The target is FAD synthase from Methanomicrobiales.

Target sequence: MIRVVATGTFDILHPGHLWYLEESAKLGDELYVIVARDANIRHKPRPVIPEEQRLVMVAALKPVTHAVLGDLEDMFRPIREIKPDIITLGCNQHFDPETLQKALEKQNIRAQVVRISEHSSSPFTSSRDIVRKIAELTHQRSQTRETKEQRECGAV

Starting minibinder: GPDDRAYFAGMSADQLVAAIFQALIDDDDDYREQTREFLAAALRYFPEKFDAETRRVFRRLIRRYQ

All structures and outcomes here are computed predictions, not measurements.

The first candidate makes two binder loop edits, D26M and D30S. D26 forms a salt bridge with target K44 and hydrogen bonds with target T9 and H43, while D30 rests against target R128. The pair is predicted to be deleterious and is dropped. No reliable binding pose emerges, perhaps because methionine cannot replace aspartate's polar network.

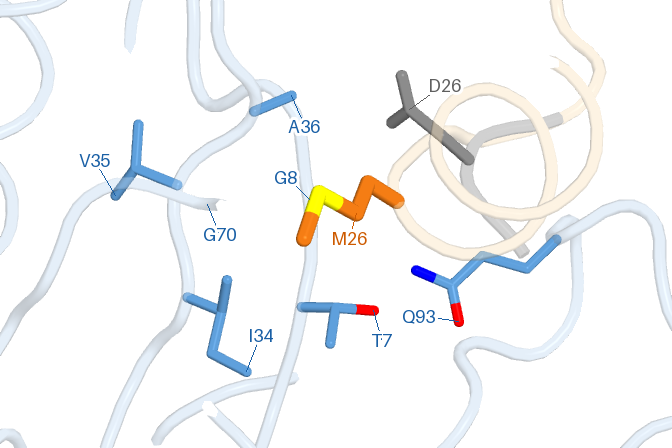
D26M near target T7, G8 and I34, with the old side chain gray, the new one orange and target residues blue. Throughout, dashed lines are the polar contacts of just the one model drawn; only those that persist from model to model count as bonds in the text.

Y7Q and A23Q change helix 1 and helix 2 residues that lie against target R42 and H43, respectively. Predicted affinity falls sharply, so the starting design stays. The model cannot place this binder with confidence; losing an aromatic ring or crowding alanine's small space could be responsible.

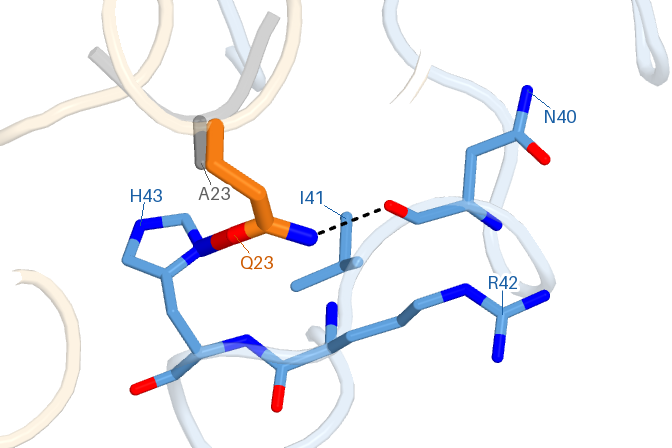
A23Q beside target N40, R42 and H43.

Next, Y7L removes the ring beside target R42, and I25R replaces a helix 2 residue nestled among target M75, L89, F95 and L100. The result is predicted to be neutral, and neither edit is kept. L7 hydrogen-bonds to target R42 through its backbone, and R25 touches target T7 and F95. Arginine's flexible stem may partly substitute for isoleucine.

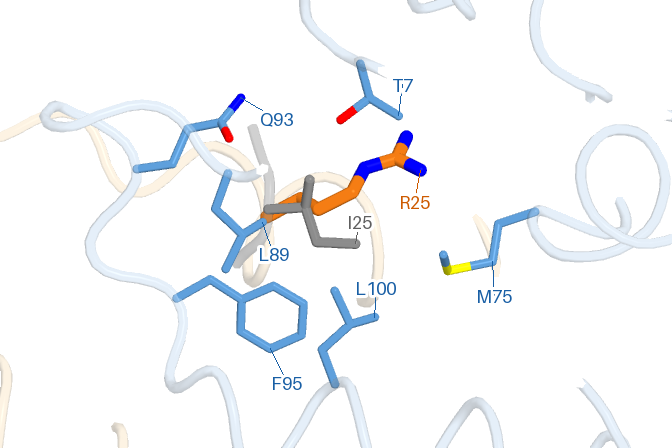
I25R among target T7, M75, L89 and F95.

F21Y adds a hydroxyl to a helix 2 ring that contacts target F76, F95 and A103. The modelled interface improves, making this the best design so far. Y21 keeps the same partners, while binder D27 and R64 gain contacts with target Q93 and D96. The hydroxyl shows no hydrogen bond, so the cause is unclear.

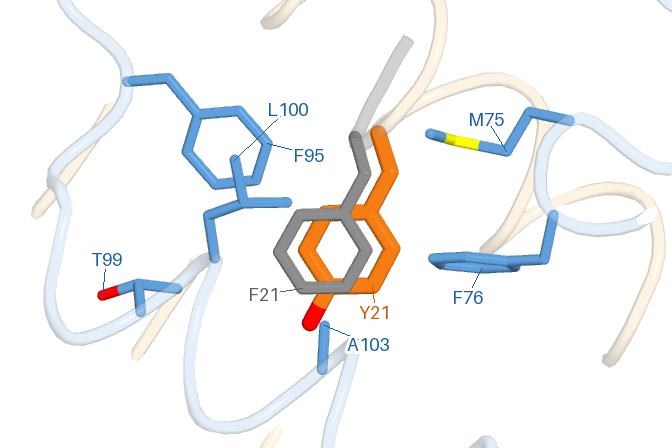
F21Y with target F76, F95 and A103.

A23I enlarges the alanine beside target H43, and D30E lengthens the loop aspartate contacting target S126 and R128. This candidate is predicted to bind more weakly and is set aside. Both new residues keep their partners, but binder R32 and T35 lose hydrogen bonds to target H94 and H43. The added bulk may disturb the neighboring helix's fit.

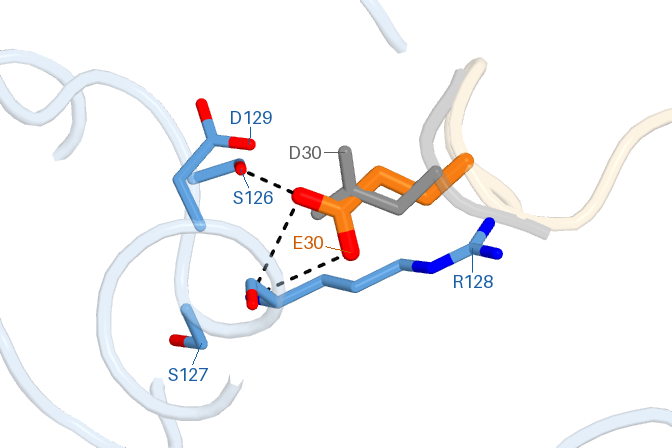
D30E beside target S126, R128 and D129.

L61Y replaces a helix 4 leucine lying against target F95. Predicted affinity is essentially unchanged, and the edit is not adopted. Y61 retains that contact and hydrogen-bonds to the backbone of target D96, but small packing losses elsewhere may offset the gain.

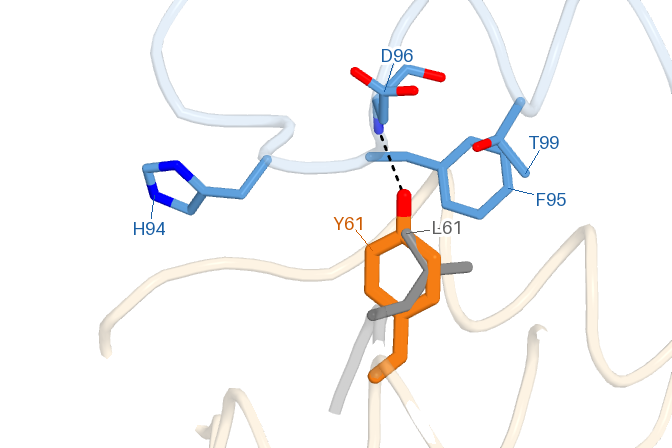
L61Y near target F95 and D96.

Another candidate combines L61Y with D27G, removing a loop side chain that touches target Q93 and bonds to the backbone of target H94. The combination is predicted to be beneficial, and both edits are carried forward. G27 only grazes the target, while Y61 hydrogen-bonds to target D96 and T99. Since L61Y alone was neutral, glycine probably matters, perhaps by letting the loop relax and the tyrosine settle.

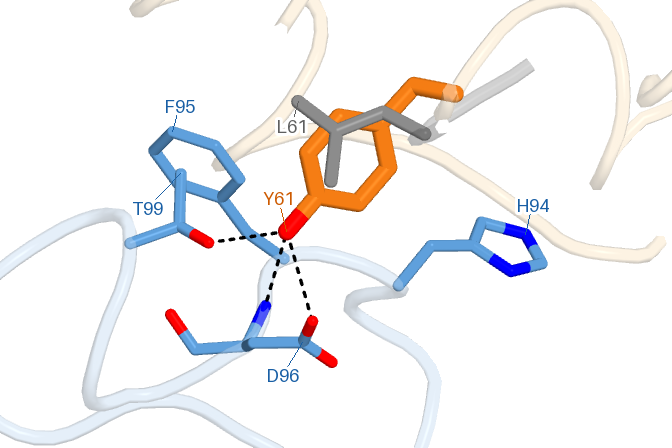
L61Y with target F95, D96 and T99.

I25Y alters the residue against target M75, F95 and L100, and F38E alters a helix 3 ring against target R42 and H43. The modelled interface deteriorates badly, and both are discarded. No trustworthy pose remains. A rigid tyrosine may not fit at 25, or glutamate may be a poor substitute for the ring's broad surface.

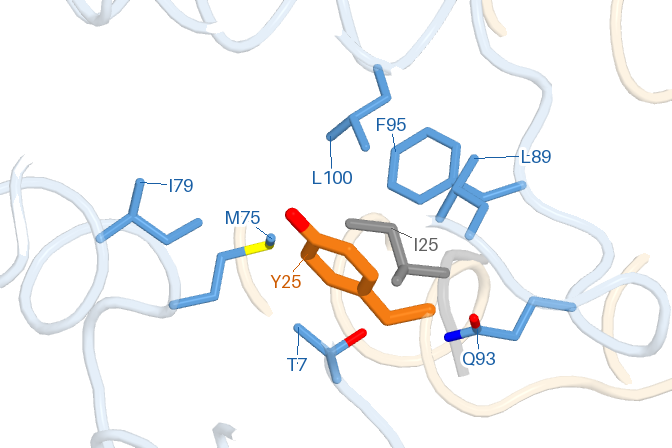
I25Y among target M75, L89, F95 and L100.

I25A shrinks that same isoleucine, while Q34Y replaces a helix 3 glutamine that touches target H43 and K44 and bonds to the nearby backbone. Predicted affinity rises, giving a new best design so far. The binder shifts: A25 meets target T7 and L89 and forms a backbone hydrogen bond with target G90, and Y34 lies against target K44 and P45. Binder Y7 and D14 also gain polar contacts with target N40 and K106. Alanine may allow closer approach while tyrosine adds packing, but their contributions cannot be separated.

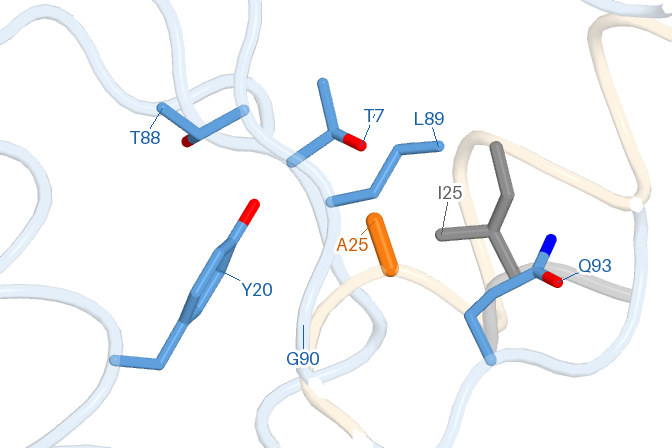
I25A near target T7, L89 and G90, with the old binder laid onto the new pose.

Y7L now removes a ring that touches target R42 and hydrogen-bonds to target N40, and F38Y adds a hydroxyl beside target R42 and H43. The pair is predicted to be strongly deleterious and is not retained. Y38 keeps its partners, but L7 loses target N40 and the pose moves. Y7L was tolerated earlier alongside I25R, so the tyrosine may matter more in this pose, though F38Y could also be responsible.

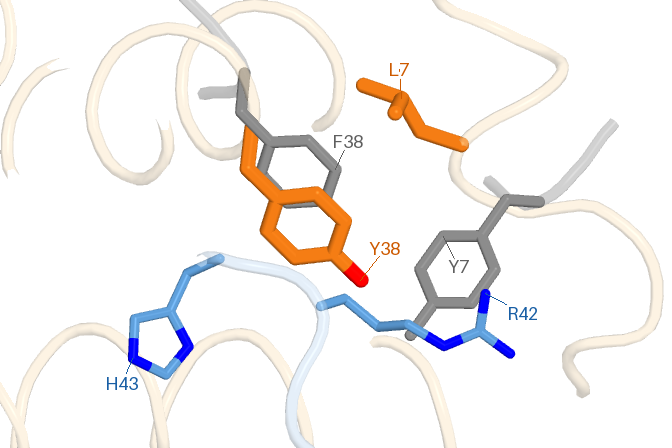
Y7L and F38Y beside target R42 and H43, with the old binder laid onto the new pose.

Y34R replaces the ring against target K44 and P45, and Y65L replaces a helix 4 tyrosine hydrogen-bonded to target H94. The binder is predicted to bind far more weakly, so both tyrosines stay. In a shifted pose, R34 loses target P45, and L65 touches target H94 without the bond. Positive charge beside target K44 may also be unfavorable.

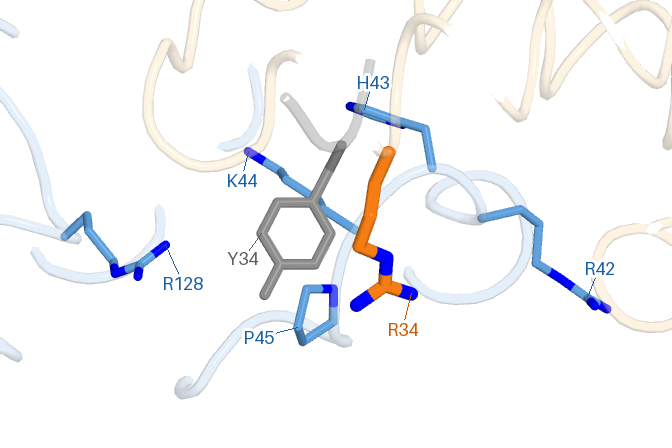
Y34R near target H43, K44 and P45.

Q15E charges a helix 2 residue that touches target F76 and hydrogen-bonds to target D74 and the backbone of M75. Predicted affinity falls steeply, and glutamine is retained. E15 hardly reaches the target. Glutamate lacks the amide's hydrogen bond donor and is probably repelled by target E73 and D74.

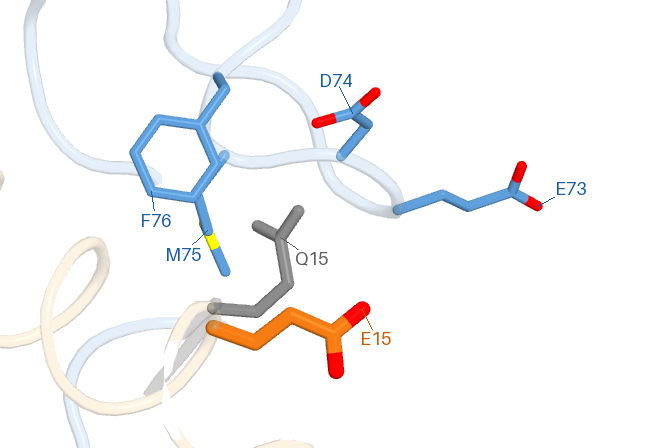
Q15E beside target E73, D74, M75 and F76.

D4N neutralizes a helix 1 aspartate paired with target R42. Q22E accompanies it, at a helix 2 position that touches target I34 and A36 and bonds through its backbone to target T7 and G8. The modelled interface improves, and this becomes the best design so far. N4 gives up the salt bridge and E22 keeps the same contacts, which leaves the gain unexplained.

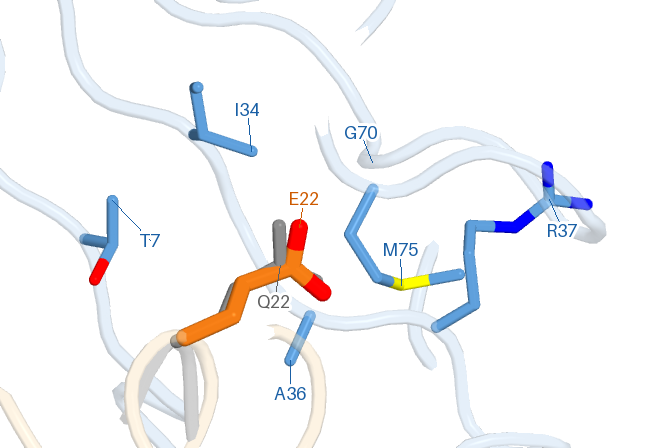
Q22E with target T7, I34 and A36.

In the binder loop, G27V enlarges a glycine that skims target G90, N92 and Q93, while D30G removes a side chain contacting target S126 and R128. The modelled interface deteriorates markedly, and neither is kept. V27 meets target F10 and Y20, G30 loses the hydrogen bond to target S126, and the binder moves. Relocating the flexible glycine may reshape the loop.

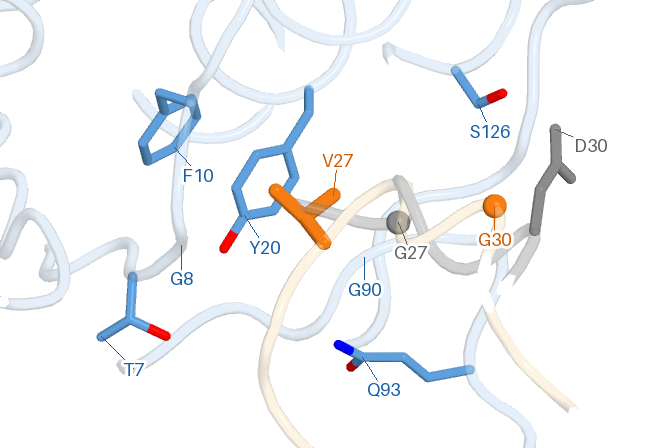
G27V and D30G near target F10, Y20 and S126.

D26N and D28N neutralize two loop aspartates. D26 now hydrogen-bonds to target H17 and the backbone of T9 and F10, and D28 to target H17 and S127. This candidate is predicted to be highly deleterious and is dropped. Its pose is uncertain, suggesting that this site needs at least one of the carboxylates to accept hydrogen bonds.

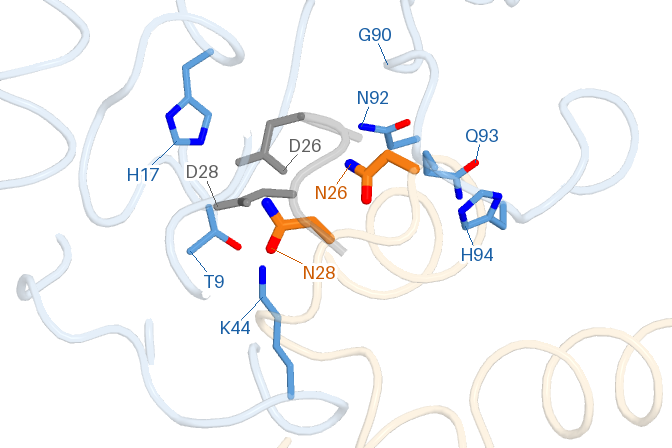
D26N and D28N near target T9, H17 and K44, with the variant laid onto the earlier design's pose.

D14N changes a helix 2 aspartate that touches target F76 and forms a salt bridge with target K106. Predicted affinity drops substantially, so aspartate stays. N14 ends up against target E73, and binder Q15 loses target D74 as the pose shifts. The charge pair probably holds this end of the helix in place.

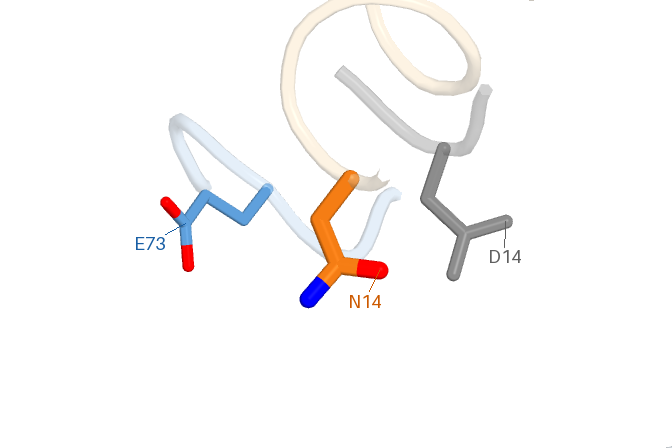
D14N beside target E73, with the old binder laid onto the new pose.

Y31A truncates a loop ring contacting target K44, P45 and R128, and F58H changes a helix 4 residue that only brushes target F95. The result is predicted to bind much more weakly and is set aside. Both new residues make little contact, and the binder repositions. Lost tyrosine packing is a plausible cause, though histidine could also unsettle the binder's fold.

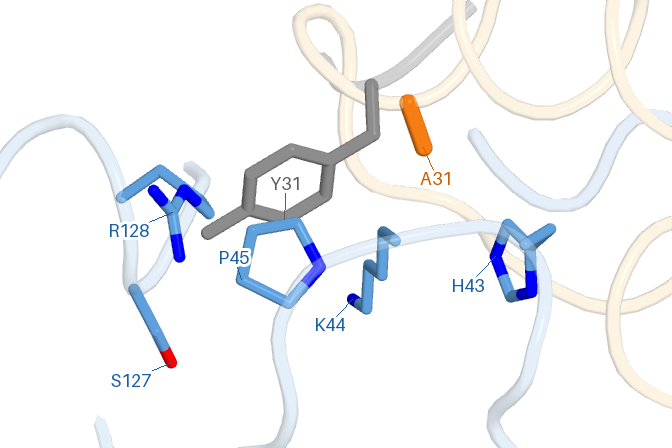
Y31A near target K44, P45 and R128.

A25L enlarges the alanine against target T7 and L89, while D26N alters the aspartate bonded to target T9, F10 and H17. Predicted affinity falls heavily, and both are discarded. L25 loses the backbone bond to target G90, and N26 moves to target H43 and K44, resembling the starting arrangement. Extra bulk, lost charge or both may prevent the closer fit.

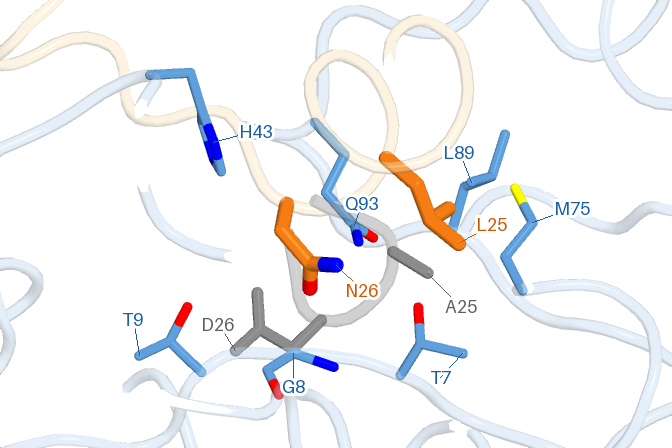
A25L and D26N near target T7, T9 and H43, with the old binder laid onto the new pose.

The best design overall carries D4N, F21Y, Q22E, I25A, D27G, Q34Y and L61Y. It has a confidently modelled interface and is predicted to bind far more tightly than the start.

Final sequence: GPDNRAYFAGMSADQLVAAIYEALADGDDDYREYTREFLAAALRYFPEKFDAETRRVFRRYIRRYQ

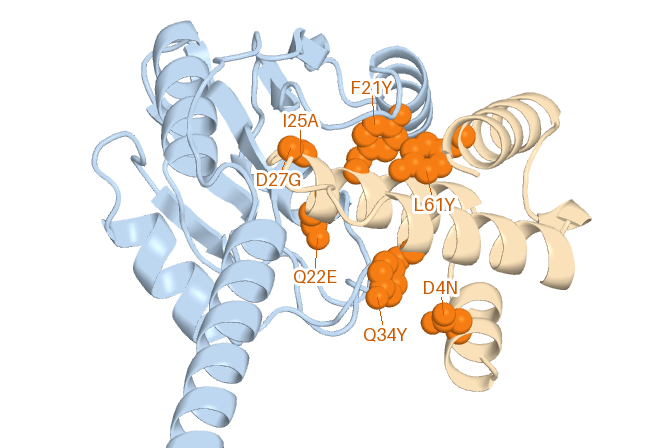
The final complex, with the target pale blue, the binder pale orange and side chains that differ from the start as orange spheres.

For this target, the predictions favor a binder whose helix 2 and following loop approach target T7 through F10 closely. That fit goes with small residues at binder 23, 25 and 27, and aspartates at 26 and 28 facing target H17 and nearby backbone. Binder 14 favors an acid for target K106, whereas 15 favors a neutral hydrogen bond donor for target D74.

Aromatic residues surround this center: binder Y21 and Y61 against target F95, Y65 against target H94, and Y7, Y31, Y34 and F38 along target R42 through P45. The predictions argue against neutralizing binder D14 or placing an acid at 15. With less certainty, because those edits came in pairs, they also disfavor crowding the small positions, neutralizing the loop aspartates and removing the aromatic rings.